Design review of a minibinder against a Myxococcales HTH iclR-type domain

A methionine at the start of a target helix lies at the center of this site, with apolar side chains on one side and arginines nearby. The target is an HTH iclR-type domain-containing protein from a Myxococcales bacterium, possibly just one domain of it, and the binder has 94 residues. All structures and binding effects here are computed, and none has been measured.

Target sequence: MKDNDEQRGLSALEALYELARADIPATLKALADWLDTPEPQLRDLLIRLDAQGLVDAHRTRLTMKGLVLALSKAGTRKQAKRAA

Starting binder: MKLSKKEKKKILKARIKILKEIARDFFDKEEYDILKELLNEILKKGDLEKIELAFEFAKIMVKQFKYYKKEGKEKELKKDKKYAIEFFKDLANS

Computed backbone of the complex, before any changes:
Amino acid sequence: MKDNDEQRGLSALEALYELARADIPATLKALADWLDTPEPQLRDLLIRLDAQGLVDAHRTRLTMKGLVLALSKAGTRKQAKRAA
Amino acid sequence: MKLSKKEKKKILKARIKILKEIARDFFDKEEYDILKELLNEILKKGDLEKIELAFEFAKIMVKQFKYYKKEGKEKELKKDKKYAIEFFKDLANS
């Protein structure tokens, strides 16, 4: 179970990206429900991501650095050529 | 349903044109000149996936920049602009 916290972080970044892409305001409650994570634990996660410069925890939004990371995963994640 | 090569090229050019307009609107002159050249390089390679990625990035970027400008958060705006330029540099060189 290596990097379980890292996987939760990546999932949060991806969720924030999807919400931003859809122009849906992210809230702590909505994100916690989406990620099936208690709000206090999600808040702590967002604070850690904020410390890494990946998230604006106050706004529950990606920074540009976080957006770059989220887009890297979205752009390189899928192995199959399903987009064609 | 496949787009023809001509249709794909027209879409790519249109997206790059929009990206240049965004760059002109949100970056200073020197930054804009850099971004314009990077966007030209991305278009020259003709990679639809890269241009789509640039476009998705830019849509979110504009919302973030507008927020920071409205709130007077100059430090955050300057930092985010730097990351945005690095993103386009990496994309042009990939």
């Amino acid at each position: 179970m290596k990097d379980n916290d890292e996987q939760r972080g990546l999932s949060a970044l991806e969720a924030l990206y999807e919400l931003a892409r859809a122009d849906i305001p992210a809230t702590l409650k909505a994100l916690a429900d989406w990620l099936d994570t208690p709000e206090p634990q999600l808040r702590d996660l967002l604070i850690r991501l904020d410390a890494q410069g990946l998230v604006d925890a106050h706004r529950t939004r990606l920074t540009m650095k976080g957006l770059v990371l989220a887009l890297s995963k979205a752009g390189t994640r899928k192995q199959a050529k399903r987009a064609a | 349903m496949k787009l023809s090569k001509k249709e794909k090229k027209k879409i790519l050019k249109a997206r790059i044109k929009i990206l240049k307009e965004i760059a002109r609107d949100f970056f200073d002159k020197e930054e804009y000149d850099i971004l314009k050249e990077l966007l030209n390089e991305i278009l020259k390679k003709g990679d639809l996936e890269k241009i789509e990625l640039a476009f998705e990035f830019a849509k979110i970027m504009v919302k973030q920049f507008k927020y920071y400008k409205k709130e007077g958060k100059e430090k955050e705006l300057k930092k985010d602009k730097k990351y945005a330029i690095e993103f386009f540099k990496d994309l042009a060189n990939s």

The starting binder surrounds that methionine, target Met64, with side chains from its third and fourth helices. Its Phe57 also covers target Leu67, Val68 and Leu71, while its Ile60 reaches target Tyr17, Ala20 and Leu67. Mutations always refer to the binder, and each variant is made from and compared with the incumbent, the best design so far.

The Y68H variant is predicted to bind more tightly and becomes the incumbent. The tyrosine, on helix 3, only grazes target Asp56 and Arg59, and the histidine makes no lasting contact, so the contacts leave the gain unexplained.

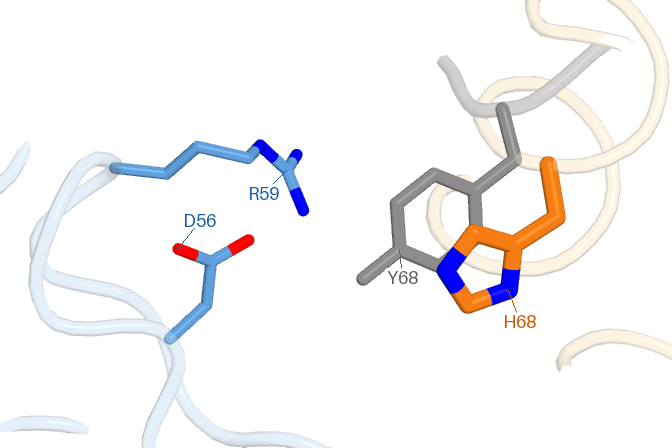
Y68H beside target Asp56 and Arg59, with the old side chain gray, the new one orange and target residues blue. Only one of the repeated predictions is pictured each time, with dashes for its possible hydrogen bonds; some don't hold up in repeat predictions, and the text doesn't count them.

L38I with Q64N leaves predicted binding about the same, and the incumbent stays. Binder position 38, on helix 2, is off the interface. On helix 3, the shorter Asn64 still rests on target Met64 but loses the glutamine's hydrogen bond to target Arg59, suggesting that this bond contributes little.

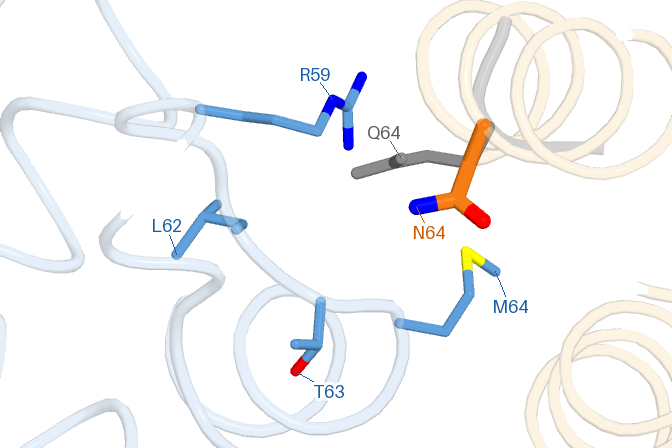
Q64N with target Arg59, Leu62 and Met64.

L19V with Y83W gives a predicted gain, and both are kept. Binder position 19, on helix 1, has no steady target contact before or after. On helix 4, Trp83 retains the tyrosine's contacts with target Met64 and Lys65 and adds Val68. A broader ring covering more apolar surface is the likely reason, although the mutations are not separated.

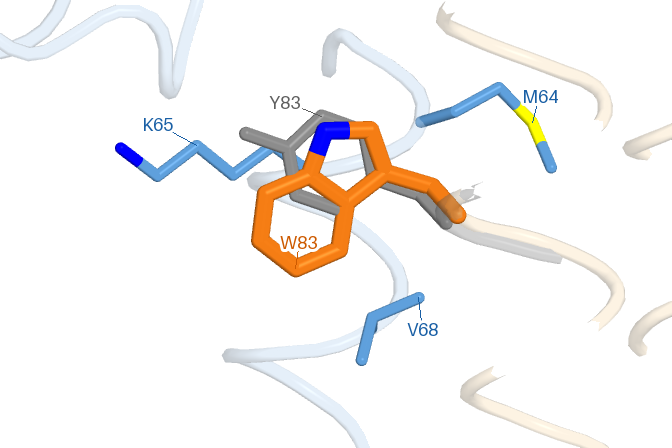
Y83W with target Met64, Lys65 and Val68.

Together, I60Y, K63E and E76K are computed to be unfavorable and are dropped. On helix 3, Tyr60 holds target Leu67 but loses the isoleucine's contacts with Tyr17 and Ala20, and Glu63 gives up the lysine's salt bridge to target Asp23. Binder Glu56 also leaves target Arg21, while position 76 stays off the interface. Losing hold of this whole flank may explain the result.

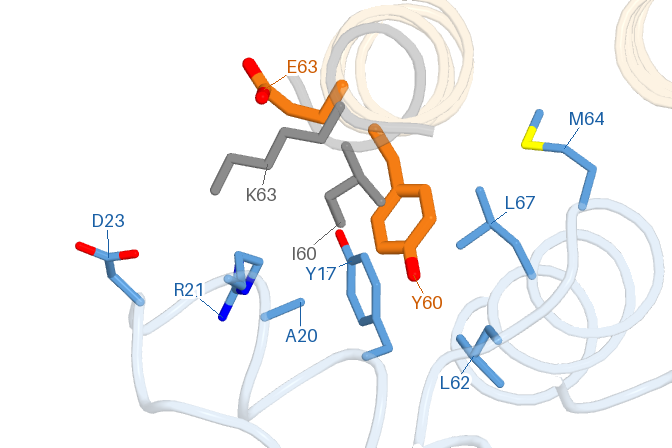
I60Y and K63E with target Tyr17, Ala20, Arg21, Asp23 and Leu67.

The combination of I16L, R24K and Q64E is predicted to stabilize the complex and carries forward. The two helix 1 positions make no steady target contact. Glu64 stays against target Met64 and replaces one hydrogen bond with salt bridges to target Arg59 and Arg61, a plausible source of the gain, since a carboxylate complements both. Meanwhile, binder Lys59 gains a hydrogen bond to the backbone of target Arg21, and binder Glu56 loses its packing on that residue.

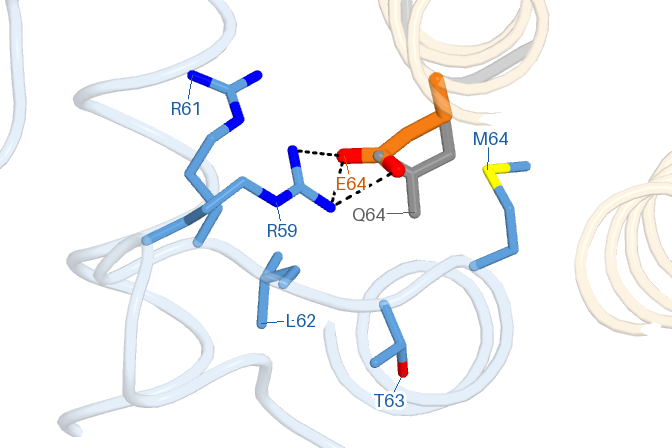
Q64E with target Arg59, Arg61 and Met64.

I60V with Y67F brings a large predicted loss and is discarded. The smaller Val60 reaches target Leu67 but no longer Tyr17 or Ala20, and binder Lys59 loses its hydrogen bond. On helix 3, Phe67 lies against target Arg59 as the tyrosine does. Reduced coverage by the valine is the visible suspect, but the missing hydroxyl could also matter.

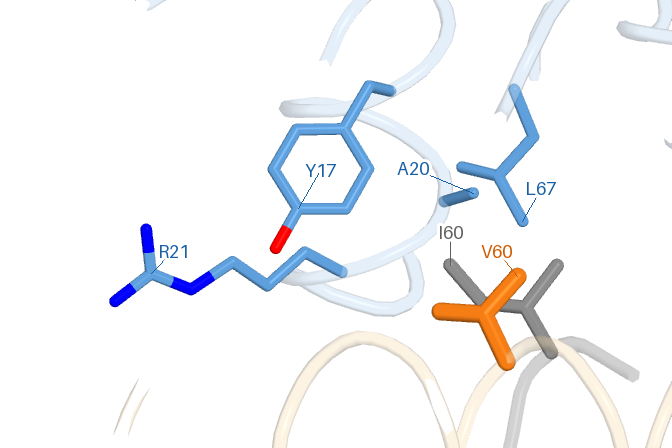
I60V with target Tyr17, Ala20, Arg21 and Leu67.

A variant carrying D80L and W83M is predicted to bind more weakly and is set aside. On helix 4, Leu80 touches target Met64 as the aspartate does, but Met83 misses target Val68. The binder shifts, gaining contacts around target Tyr17, Ala20 and Arg21 while its Phe57 leaves Val68 and Leu71 and its Lys59 loses the hydrogen bond. The rigid tryptophan may help seat the binder on this apolar patch.

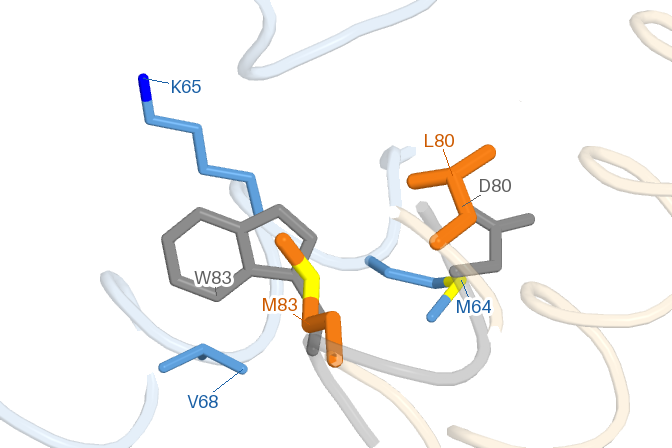
W83M and D80L with target Met64, Lys65 and Val68.

E64Q, D80E and W83Y together are predicted to destabilize the complex, so the incumbent stands. Gln64 trades both salt bridges for hydrogen bonds to target Arg59 and the Leu62 backbone, and Glu80 adds one to the backbone of target Met64. Tyr83 keeps only target Lys65. The new hydrogen bonds apparently fail to repay the lost charge pairing and ring contacts.

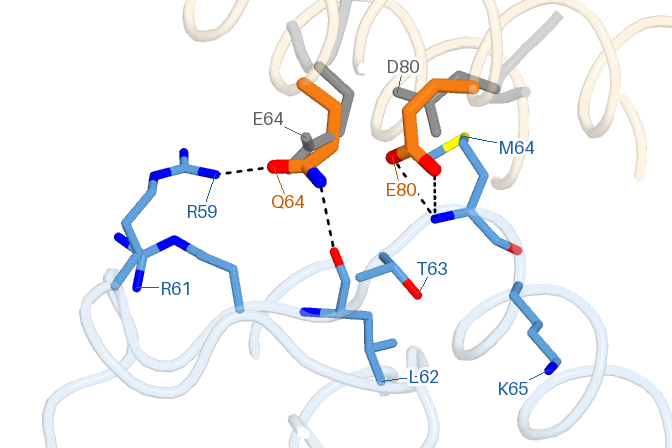
E64Q and D80E with target Arg59, Arg61, Leu62 and Met64.

E56F with I60Y is computed to be favorable and becomes the incumbent. On helix 3, Glu56 only brushes target Tyr17 and Arg21, whereas Phe56 packs against both, plus Ala20 and Leu67. Tyr60 leaves Tyr17 and Ala20, keeps Leu67, lies along target Arg61 and hydrogen bonds to the Leu62 backbone. I60Y appeared earlier in a losing variant, and the difference may be that phenylalanine now covers the surface it vacates. The gain comes despite binder Leu53 loosening from target Leu71, binder Lys59 losing its hydrogen bond, and binder Lys63 moving from target Asp23 to the like-charged Arg61.

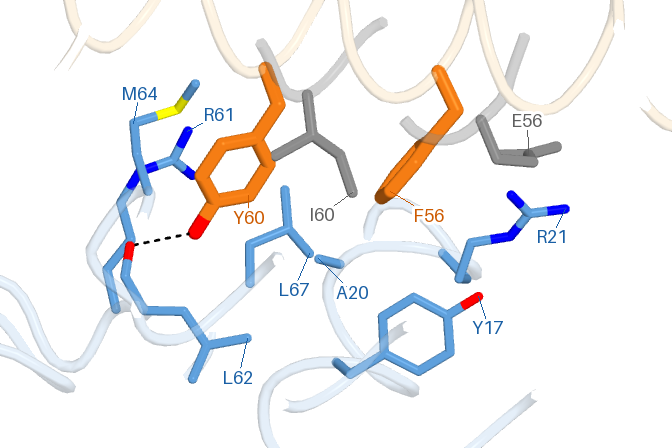
I60Y and E56F with target Tyr17, Ala20, Arg21, Arg61, Leu62 and Leu67.

K73D makes no appreciable difference to predicted binding and is not adopted. Neither side chain at this binder loop position engages the target, though binder Tyr60 picks up a contact with target Met64.

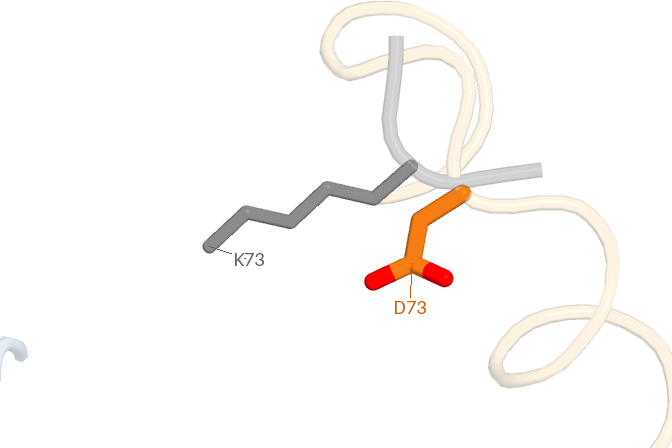
K73D, with no target residue near enough to be drawn.

Y67T with D80Y is computed to be strongly unfavorable and is rejected. In the incumbent, Tyr67 rests on target Arg59 and Asp80 on target Met64, but the variant cannot be placed reliably on the target. Removing one ring or crowding the methionine with another could be responsible.

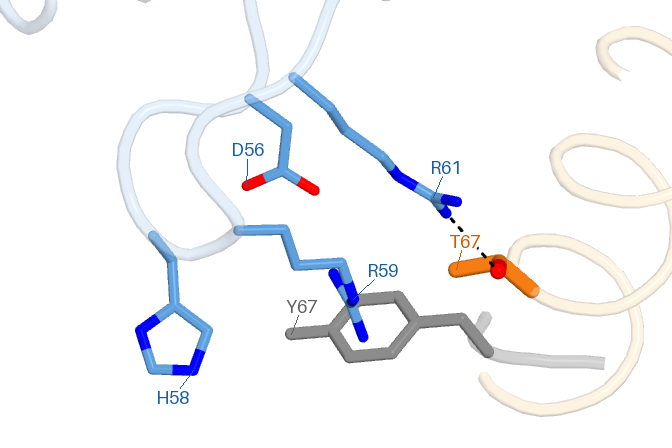
Y67T with target Asp56, His58, Arg59 and Arg61.

For L53P with D80S, the result is a predicted loss, and neither is kept. Leu53 skims target Arg21 and Leu71, Pro53 skims only Arg21, and Ser80 preserves the contact with target Met64. The contacts explain little, but proline may disturb helix 3, which carries most of the interface.

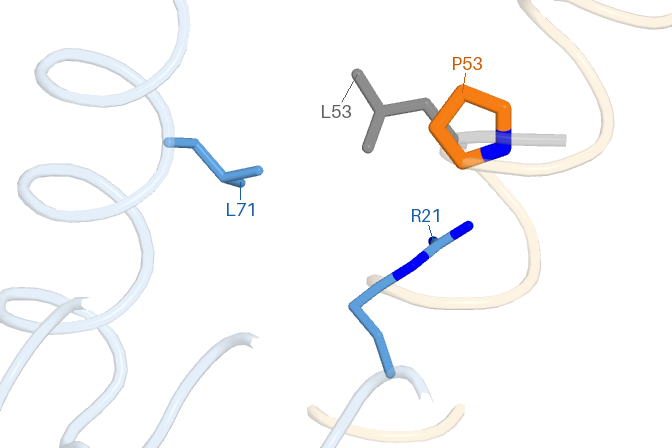
L53P with target Arg21 and Leu71.

K63E alone leaves predicted binding essentially unchanged, so the lysine stays. The glutamate turns a like-charge approach to target Arg61 into a salt bridge, and binder Tyr60 gains contact with target Met64. Perhaps the new bridge adds little because binder Glu64 already pairs with that arginine.

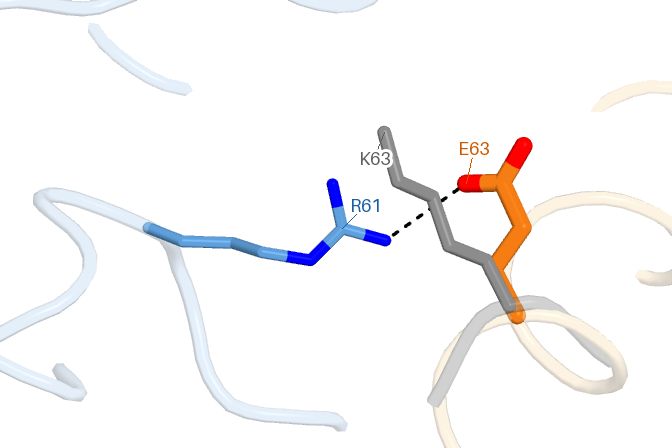
K63E with target Arg61.

With F56I, the binder is predicted to bind far more weakly, and the phenylalanine is retained. Isoleucine keeps only target Arg21, losing Tyr17, Ala20 and Leu67. This single mutation shows the position's weight in the predictions and suggests that it needs the reach of a flat ring as well as hydrophobicity.

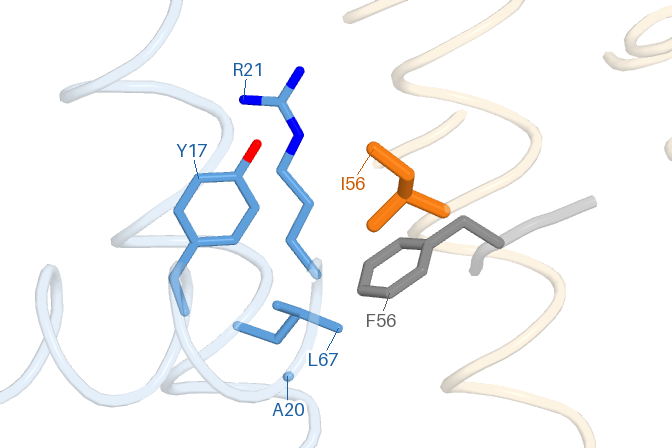
F56I with target Tyr17, Ala20, Arg21 and Leu67.

F56Y with E64K is predicted to destabilize the complex greatly and is discarded. No dependable binding arrangement emerges, so new contacts cannot be read. Lysine would put positive charge where the glutamate bridges target Arg59 and Arg61, and tyrosine would add a hydroxyl to the largely apolar patch around target Ala20 and Leu67. Either could do the damage.

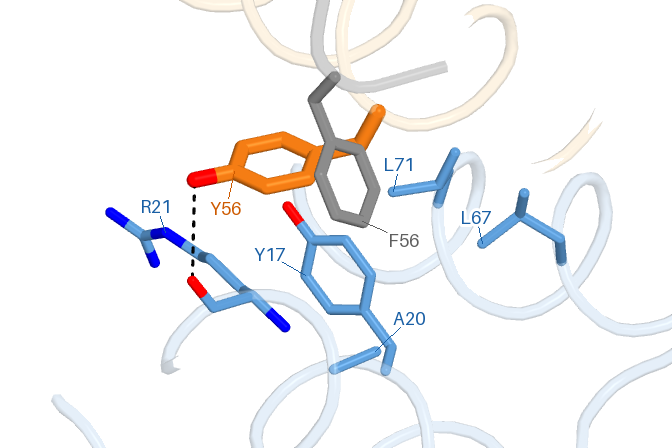
F56Y with target Tyr17, Ala20, Arg21, Leu67 and Leu71.

Pairing Y60V with E64Q produces a large predicted loss, leaving the incumbent in place. Val60 keeps only target Leu67, and Gln64 again substitutes hydrogen bonds to target Arg59 and the Leu62 backbone for salt bridges. Binder positions 60, 63 and 64 all lose touch with target Arg61, which probably accounts for much of the cost.

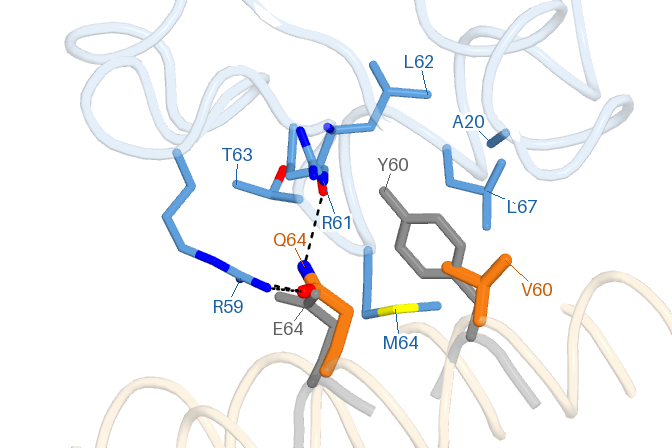
E64Q and Y60V with target Arg59, Arg61, Leu62 and Leu67.

Y60I with W83Y is predicted to bind much more weakly and is also dropped. Ile60 touches target Leu67 but loses Arg61 and the hydrogen bond to the Leu62 backbone, and binder Lys63 leaves Arg61 too. Tyr83 holds target Met64 and Lys65 but not Val68. Both smaller side chains cover less of the site, so they may share the blame.

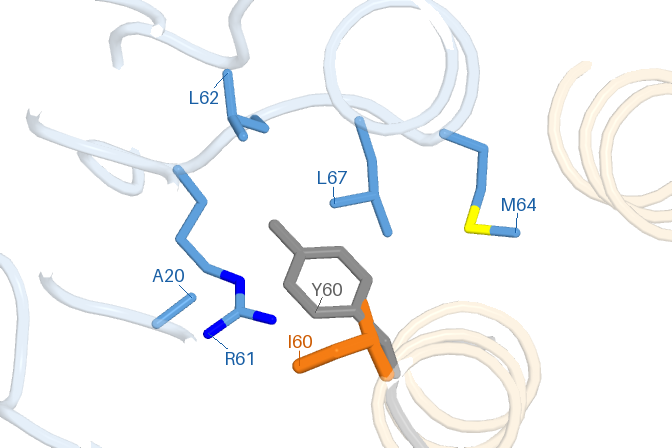
Y60I with target Ala20, Arg61, Leu62, Met64 and Leu67.

The best design overall is the incumbent established by E56F and I60Y, which also carries I16L, L19V, R24K, Q64E, Y68H and Y83W. It is predicted to bind far more tightly than the start, with a confidently modelled interface.

Final binder: MKLSKKEKKKILKARLKIVKEIAKDFFDKEEYDILKELLNEILKKGDLEKIELAFFFAKYMVKEFKYHKKEGKEKELKKDKKWAIEFFKDLANS

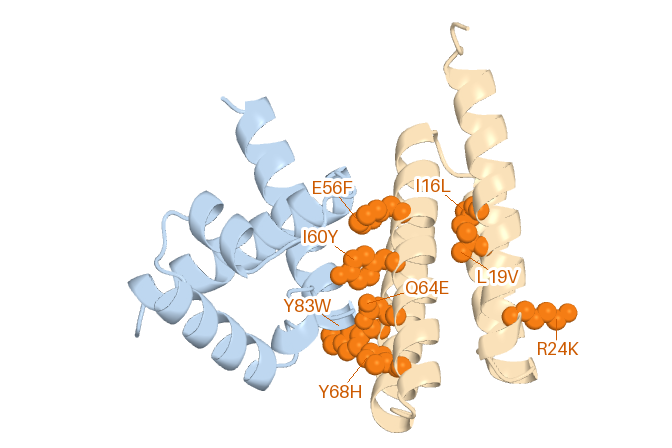
The whole final complex, with the target pale blue, the binder pale orange and side chains that differ from the start as orange spheres.

The predictions favor a binder that lays aromatic rings across this site and offers an acid to its arginine pair. Phe56, over target Tyr17, Ala20, Arg21 and Leu67, has the most direct support. Evidence from combined mutations favors Tyr60 alongside it, reaching target Arg61 and the Leu62 backbone, Glu64 bridging target Arg59 and Arg61, and Trp83 spanning target Met64, Lys65 and Val68. Binder Phe57, Met61 and Phe87 complete the apolar face, and binder Glu49 and Glu52 pair with target Lys78 and Arg21, though none of these five is tested by mutation.

The predictions disfavor isoleucine at binder position 56 and, in combinations, valine at 60, smaller side chains at 83, lysine or a return to glutamine at 64, and proline in helix 3. Binder Tyr67 against target Arg59 and Asp80 against target Met64 are safest left alone, since every variant changing them is a predicted loss. Reversing the charge at binder position 63 or 73 offers no computed benefit.